# Nanobody substitutions against a bacterial DUF4258 protein

The starting design is a nanobody that sits across strands, a loop and neighbouring helices of a bacterial DUF4258 domain-containing protein.

Target sequence: MSDVPGHLRASDAKKRIRCIQKDGWVLFSRHAEDEMRKDELSLRDVENVLRGGVVREPEWENGSWRYHVETSKIRVVIAFRDENTLVVVTAMRRNR

Starting nanobody: QVQLVESGGGLVQPGGSLRLSCAASGFDLDYYVMNWVRQPPGKGLEWVSGINRTGRRTTYADSVEGRFTIIRDNDKKMVYLQMTSLKTEDTAVYYCARITDVGGEDYFDHEGQGTQVTVSS

In silico complex, binder last:
Amino acid sequence: MSDVPGHLRASDAKKRIRCIQKDGWVLFSRHAEDEMRKDELSLRDVENVLRGGVVREPEWENGSWRYHVETSKIRVVIAFRDENTLVVVTAMRRNR
Amino acid sequence: QVQLVESGGGLVQPGGSLRLSCAASGFDLDYYVMNWVRQPPGKGLEWVSGINRTGRRTTYADSVEGRFTIIRDNDKKMVYLQMTSLKTEDTAVYYCARITDVGGEDYFDHEGQGTQVTVSS
Repeated sequence: MSDVPGHLRASDAKKRIRCIQKDGWVLFSRHAEDEMRKDELSLRDVENVLRGGVVREPEWENGSWRYHVETSKIRVVIAFRDENTLVVVTAMRRNR
Repeated sequence: QVQLVESGGGLVQPGGSLRLSCAASGFDLDYYVMNWVRQPPGKGLEWVSGINRTGRRTTYADSVEGRFTIIRDNDKKMVYLQMTSLKTEDTAVYYCARITDVGGEDYFDHEGQGTQVTVSS
């Protein structure tokens, strides 16, 4: 059953993020790379947020469902390209 | 400073084998999907193969599947392309590349000079 890709409840999105981190494809948008440089966020920082952060319910933005994954200090925004691929759309420090 | 250095190319006869190497520095290779792309003489860039950050998943262009194998060694910061059963149409400059998403499309960010593979009798 392959219905609406990328439109998941937060709990299902969390499970998919974990599966993708383990054996899938984690891609970075150019915007995300630029923002990470500005905020001095490492790839390790982003991976840690995706692994342990709170996943919010999705928001429709710019033609796709977006998920905010957050710790107290860092927000990572992702979109799913398919069931095995996610794109980090942006990342930022929350106390800017 | 991000740096990708390709090597291992050369002149080989059809049916031959080569192993290309890509040495990465200035970034943490362990977190990136890596790819090989190639540019045949007088043509645009053509995707060849990709490998996820752990090496557990690989993908290949139809034209090379079964003949080429992409491999990574994250401890040594290396990516390889093992090529066998080479054909004249494999003649190209080969680059390793990171992949970046640009507006939902893949952009292959190749930083090195590449390595020339020439398959000719």

Numbering is sequential along each chain, not by an antibody scheme. Binder Tyr31 and Tyr32 lean on the helix carrying target Leu43, binder residues 52 to 59 follow the target from Gln21 to Trp25, and binder Thr100 and Asp101 lie beside target Ser29. Every structure and binding effect here is predicted by computer, not measured.

Each design modifies the template, meaning the best design so far.

## R53H/T54E/G104Y

Binder Arg53 hydrogen-bonds to the backbone of target Gln21 and forms a salt bridge with target Glu47, while Thr54 and Gly104 graze target Lys22 and Arg81. What happens with histidine, glutamate and tyrosine in their places?

Predicted affinity is far lower, and no reliable complex emerges. Losing the salt bridge is a plausible cause, though the substitutions cannot be separated.

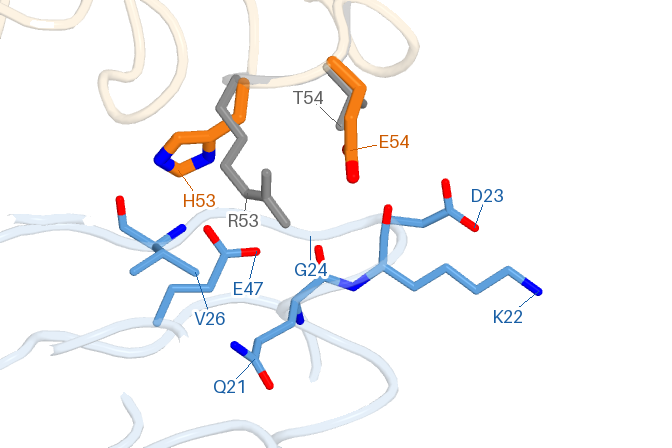
R53H/T54E laid onto the template's pose near target Gln21, Lys22 and Glu47, with old side chains gray, new ones orange and target residues blue. Throughout, dashed lines are the polar contacts of just the one model drawn; the text goes by what most predictions agree on, which may be fewer bonds.

## N52Q

Binder Asn52 hydrogen-bonds to the backbone of target Gly24 and rests against target Trp25. Does a longer amide matter?

It is expected to hurt badly, and the binder's placement becomes uncertain. Glutamine's extra methylene probably carries the amide past its backbone partner.

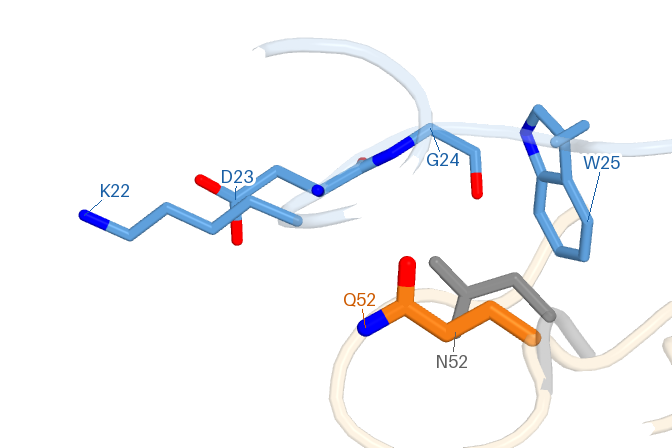
N52Q beside target Gly24 and Trp25.

## R57M/T59W

Binder Arg57 and Thr59 both touch target Trp25, and Arg57 hydrogen-bonds to the backbone of target Asp23. How do two hydrophobic replacements fare?

The pair is predicted to be very damaging, with no dependable pose. Methionine cannot donate arginine's hydrogen bond, and tryptophan may be too bulky.

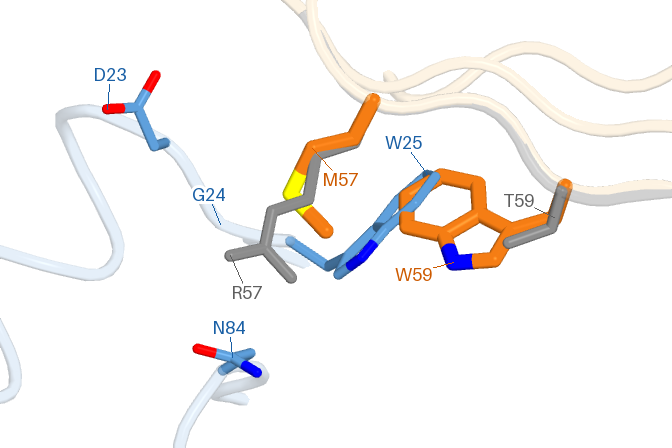
R57M/T59W laid onto the template's pose near target Asp23 and Trp25.

## Y31W/V33A/G50D

Binder Tyr31 lies against target Leu43, Arg44 and Glu47, Val33 covers target Trp25 and Leu27, and Gly50 skims that tryptophan. What if they become tryptophan, alanine and aspartate?

This design is far inferior by the score and has no convincing placement. Alanine may uncover a hydrophobic patch just as aspartate brings a charge beside it.

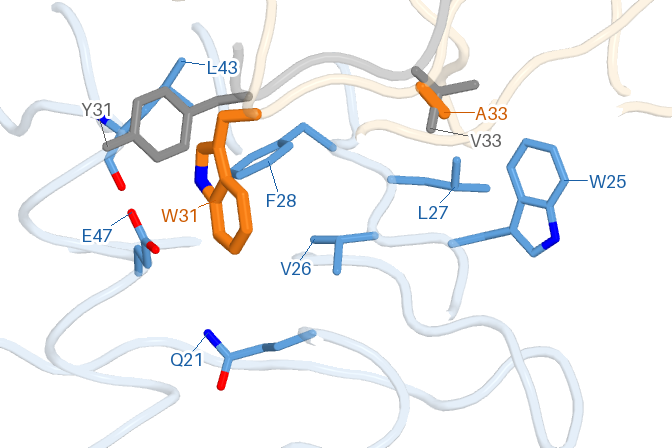
Y31W/V33A near target Trp25, Leu27 and Leu43.

## D101V

Binder Asp101 forms a salt bridge with target Arg81, touches target Ser29 and Val87, and pairs backbone to backbone with target Phe28 and Arg30. What does valine do here?

Predicted affinity is much higher, and this design becomes the template. Valine loses the salt bridge but keeps the backbone pairing and adds packing against target Leu27 and Phe28. Binder Thr100 also gains hydrogen bonds to the target backbone. A compact hydrophobic side chain apparently suits this strand surface better than a charge, which is costly to take out of water.

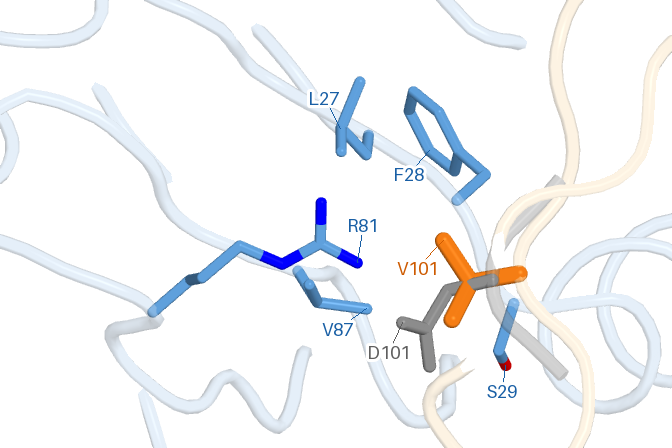
D101V among target Leu27, Phe28, Arg81 and Val87.

## R57H/V101M

Binder Arg57 contacts target Asp23 and Trp25, and Val101 nestles among target Leu27, Phe28, Ser29 and Val87. How do histidine and methionine compare?

Together they are expected to hurt. His57 still touches both partners but loses the hydrogen bond, and Met101 trades packing on target Leu27 and Phe28 for contact with target Arg81. Either loss could be responsible.

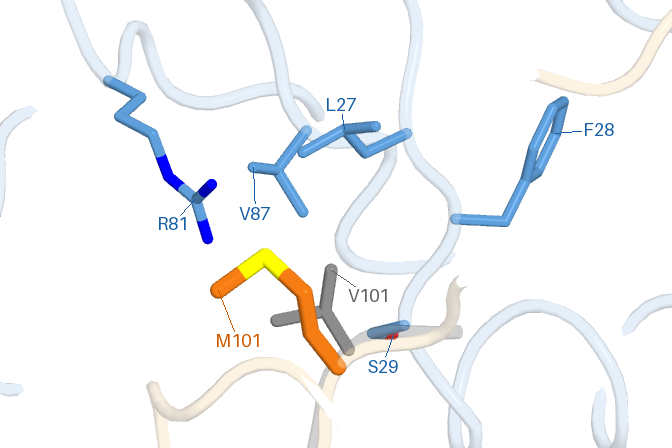
V101M near target Leu27, Phe28 and Arg81.

## Y31M/T54S

Binder Tyr31 rests on target Leu43, Arg44 and Glu47, now with a hydrogen bond to that arginine, while Thr54 brushes target Lys22. What comes of methionine and serine?

The combination is predicted to be advantageous and is carried forward. Met31 keeps the helix packing without the hydrogen bond, and Ser54 makes only light contact. Binder Asn52 gains a hydrogen bond to the backbone of target Asp23, and Arg53 meets target Val26, so the loop may settle more closely. Neither substitution can claim the credit alone.

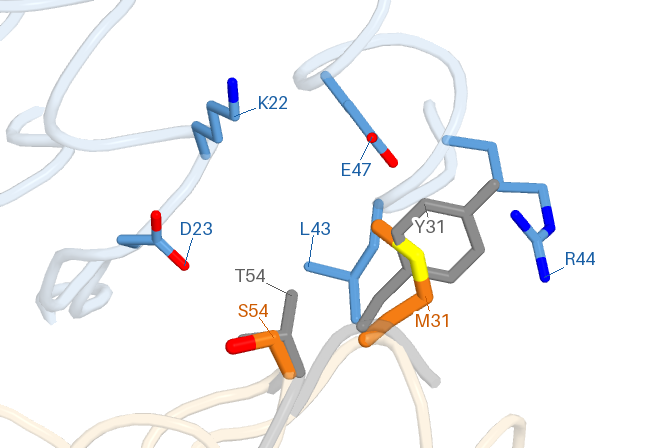
Y31M/T54S near target Lys22, Asp23, Leu43 and Arg44.

## Y32R

Binder Tyr32 leans on target Leu43. Does arginine make a difference?

It is predicted to be tolerated, with no real gain, so the template stays. Arg32 keeps that contact and adds a salt bridge to target Glu33, but binder Thr100 loses its hydrogen bonds to the target backbone. These effects may cancel.

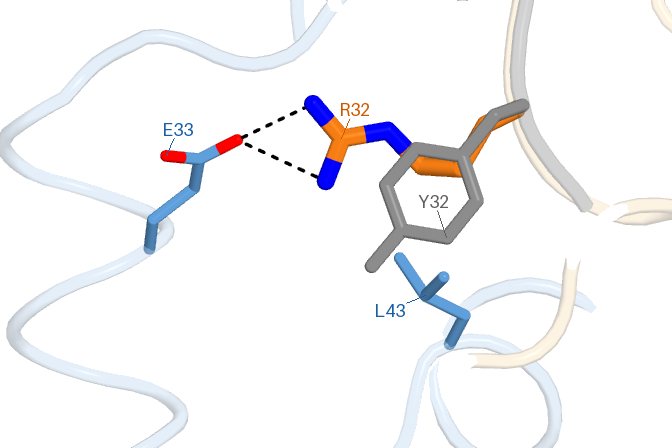
Y32R with target Glu33 and Leu43.

## M31Y/I99Y/V101E

Binder Met31 sits on the helix at target Leu43, Ile99 touches target Leu27, and Val101 contacts target Leu27, Phe28, Ser29 and Val87. What follows from two tyrosines and a glutamate?

Predicted affinity is much lower. Tyr31 keeps the helix packing and Tyr99 hydrogen-bonds to target Arg81, but Glu101 packs only against target Ser29. Links from binder Asp28 to target Arg44 and from binder Thr100 to target Glu33 also vanish. Returning a charge to position 101 probably contributes.

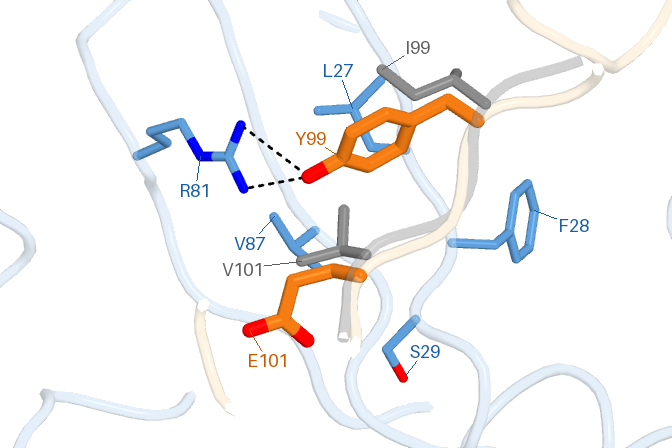
I99Y/V101E near target Leu27, Ser29 and Arg81.

## T58V

Binder Thr58 only grazes target Trp25. What if a methyl replaces its hydroxyl?

Predicted affinity is essentially unchanged, and the template keeps threonine. Valine has a similar shape and the same faint contact, suggesting that the hydroxyl adds little.

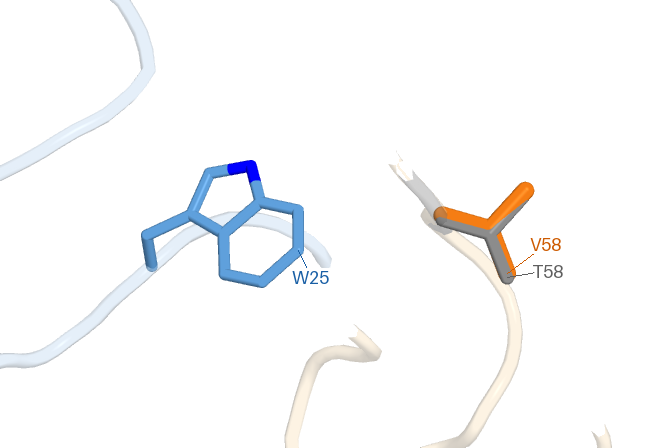
T58V beside target Trp25.

## N52Y/D109E

Binder Asn52 hydrogen-bonds to the target backbone at Asp23 and Gly24, and Asp109 pairs with target Arg30. How do tyrosine and glutamate perform?

They are predicted to be severely damaging, leaving no trustworthy pose. Since even glutamine fares poorly at position 52, the large ring is the likelier cause.

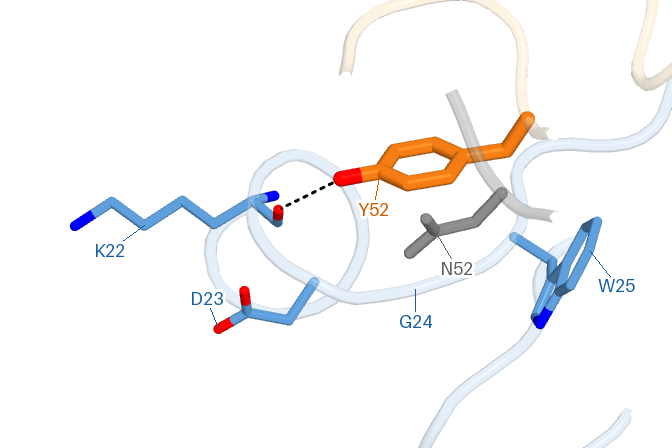
N52Y near target Asp23, Gly24 and Trp25.

## Y32N/V101I/V102I

Binder Tyr32 touches target Leu43, Val101 lies against target Leu27, Phe28, Ser29 and Val87, and Val102 meets target Arg30. What about an asparagine and two isoleucines?

This design is superior by the score and becomes the template. Asn32 nearly loses contact, both isoleucines keep the valines' partners, and binder Thr100 gains packing against target Arg30. Slightly larger branched side chains may fill the space better, though no substitution is tested alone.

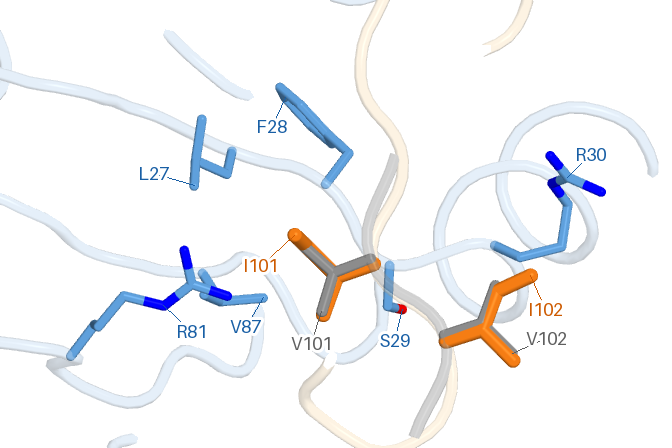
V101I/V102I near target Leu27, Phe28, Arg30 and Val87.

## I101W

Binder Ile101 fits among target Leu27, Phe28, Ser29 and Val87. How does a larger hydrophobic residue fare?

Tryptophan is expected to hurt greatly, and the complex cannot be modelled reliably. Its rigid rings probably push the paired backbones apart.

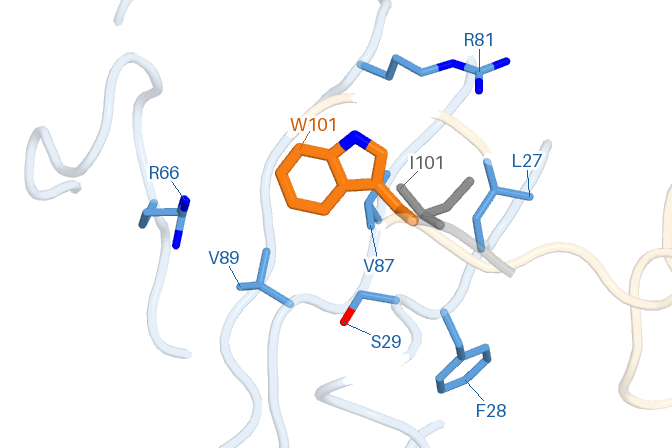
I101W amid target Leu27, Phe28, Arg81 and Val87.

## I99Y/I101V/D109E

Binder Ile99 lightly touches target Leu27, Phe28 and Glu33, Ile101 holds the strand at target Phe28, and Asp109 pairs with target Arg30. What do tyrosine, valine and glutamate bring?

The result is far inferior by the score. Tyr99 presses on target Leu27 and hydrogen-bonds to target Arg81, while Val101 loses its hydrophobic partners and the backbone bond to target Phe28. Glu109 keeps the salt bridge. Because valine sits well in earlier templates, Tyr99 may be displacing the loop.

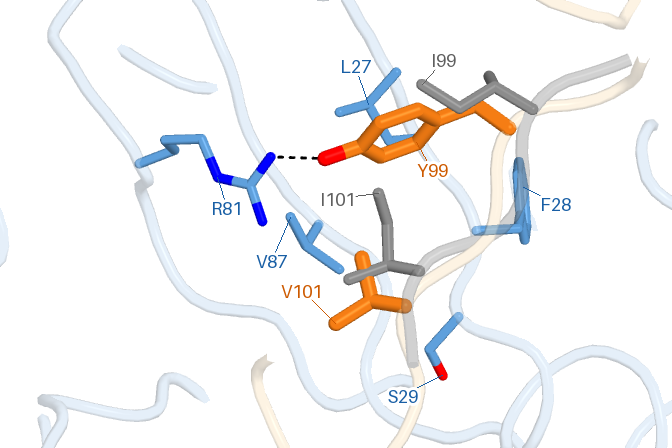
I99Y/I101V near target Leu27, Phe28 and Arg81.

## T100A/I101D

Binder Thr100 hydrogen-bonds to target Glu33 and, like Ile101, to the target backbone at Phe28 and Arg30. What happens with alanine and aspartate?

Predicted affinity is far lower, with no clear binding mode. Alanine removes a hydrogen-bonding hydroxyl and aspartate restores a charge beside hydrophobic residues, and both probably contribute.

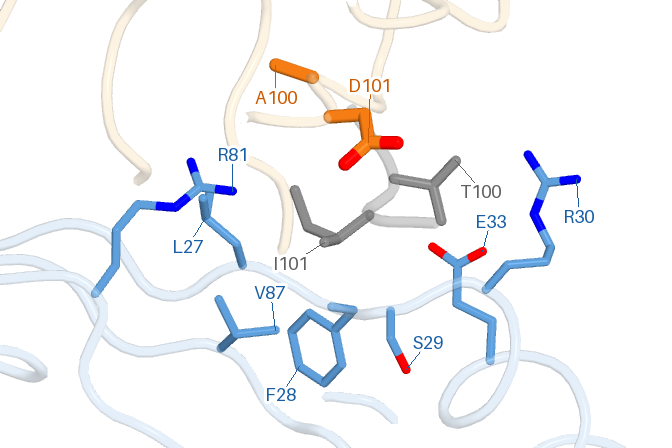
T100A/I101D laid onto the template's pose near target Phe28, Arg30 and Glu33.

## R56K

Binder Arg56 lies against target Asp23 in a salt bridge. Does the kind of positive side chain matter?

Lysine is predicted to be neutral, and the template is retained. The salt bridge survives, although the packing and binder Ser54's hydrogen bond to target Asp23 go. The charge may be enough here.

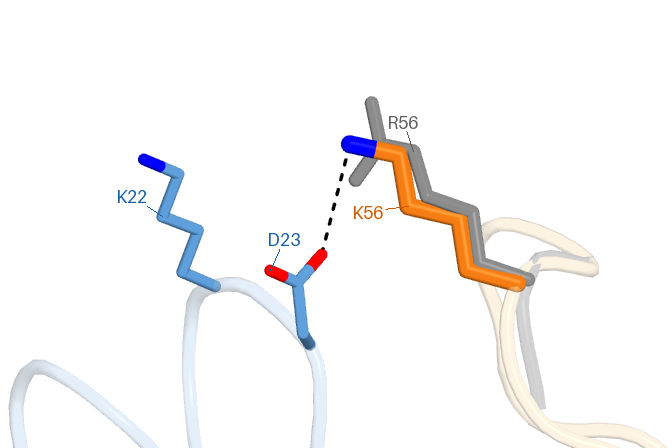
R56K beside target Lys22 and Asp23.

## G50N/R57K/T59Q

Binder Gly50, Arg57 and Thr59 surround target Trp25, and Arg57 also reaches target Asp23 and Asn84. How do asparagine, lysine and glutamine compare?

They are expected to hurt considerably. All three touch target Trp25, and Lys57 keeps the hydrogen bond to the backbone of target Asp23. Contact with target Asn84 disappears, as does binder Asp28's salt bridge to target Arg44, but these losses do not clearly explain so large a drop.

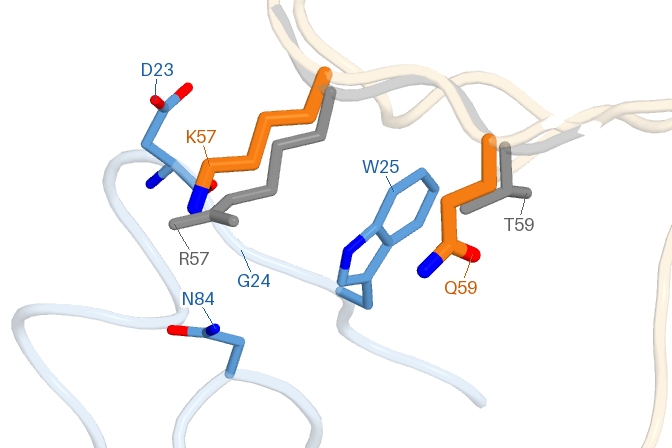
R57K/T59Q near target Asp23, Trp25 and Asn84.

## G50L/R56K/R57Y

Binder Gly50 skims target Trp25, Arg56 pairs with target Asp23, and Arg57 contacts target Asp23, Trp25 and Asn84. What if they become leucine, lysine and tyrosine?

This is predicted to be highly damaging, and no credible pose results. R56K is tolerated alone, so suspicion falls on added bulk at position 50 or the loss of Arg57.

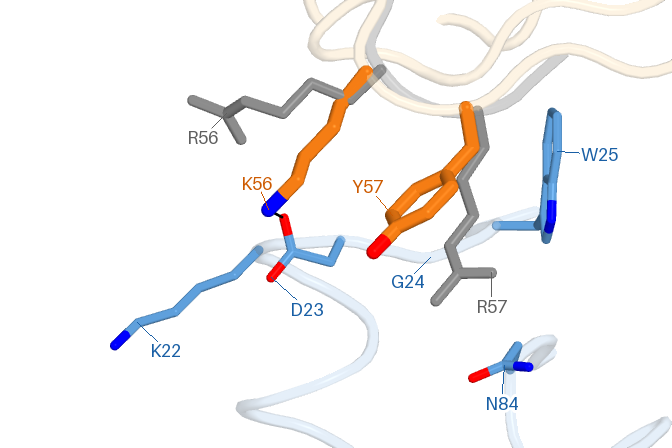
R56K/R57Y near target Asp23, Trp25 and Asn84.

## What does this target want from a binder?

The best design carries Y31M/Y32N/T54S/D101I/V102I. Its interface is confidently modelled, and its predicted affinity is far higher than the starting design's.

Final nanobody: QVQLVESGGGLVQPGGSLRLSCAASGFDLDMNVMNWVRQPPGKGLEWVSGINRSGRRTTYADSVEGRFTIIRDNDKKMVYLQMTSLKTEDTAVYYCARITIIGGEDYFDHEGQGTQVTVSS

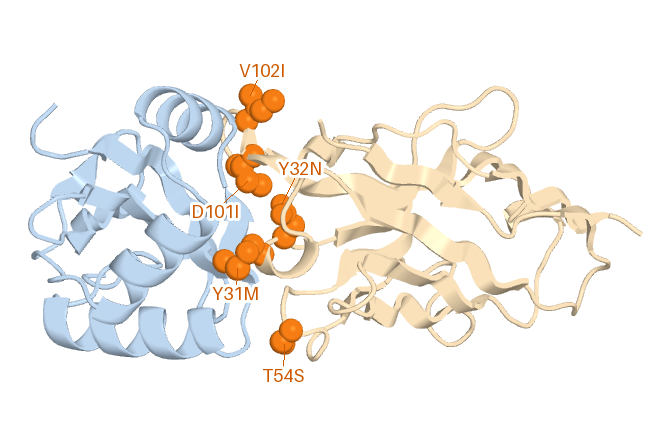
The final complex, with the target pale blue, the binder pale orange and side chains that differ from the start as orange spheres.

Most clearly, the predictions favor isoleucine or valine at binder position 101, packed against target Leu27, Phe28 and Val87 while the backbones pair. A hydrogen-bonding Thr100 and a branched hydrophobic residue at 102 flank it.

They also favor keeping binder Asn52 and Arg57 bonded to the target's loop backbone, a positive charge at 56 facing target Asp23, and Arg53 paired with target Glu47. Binder Val33 and Thr59 cover target Trp25, and Met31 rests on the helix at target Leu43. Much of this support comes from combined substitutions. Binder positions 32 and 58 appear more forgiving.

The predictions argue against an acidic or very large residue at binder position 101 and a longer side chain at 52. Less conclusively, they disfavor tyrosine at 99 and replacing Gly50 or Arg57.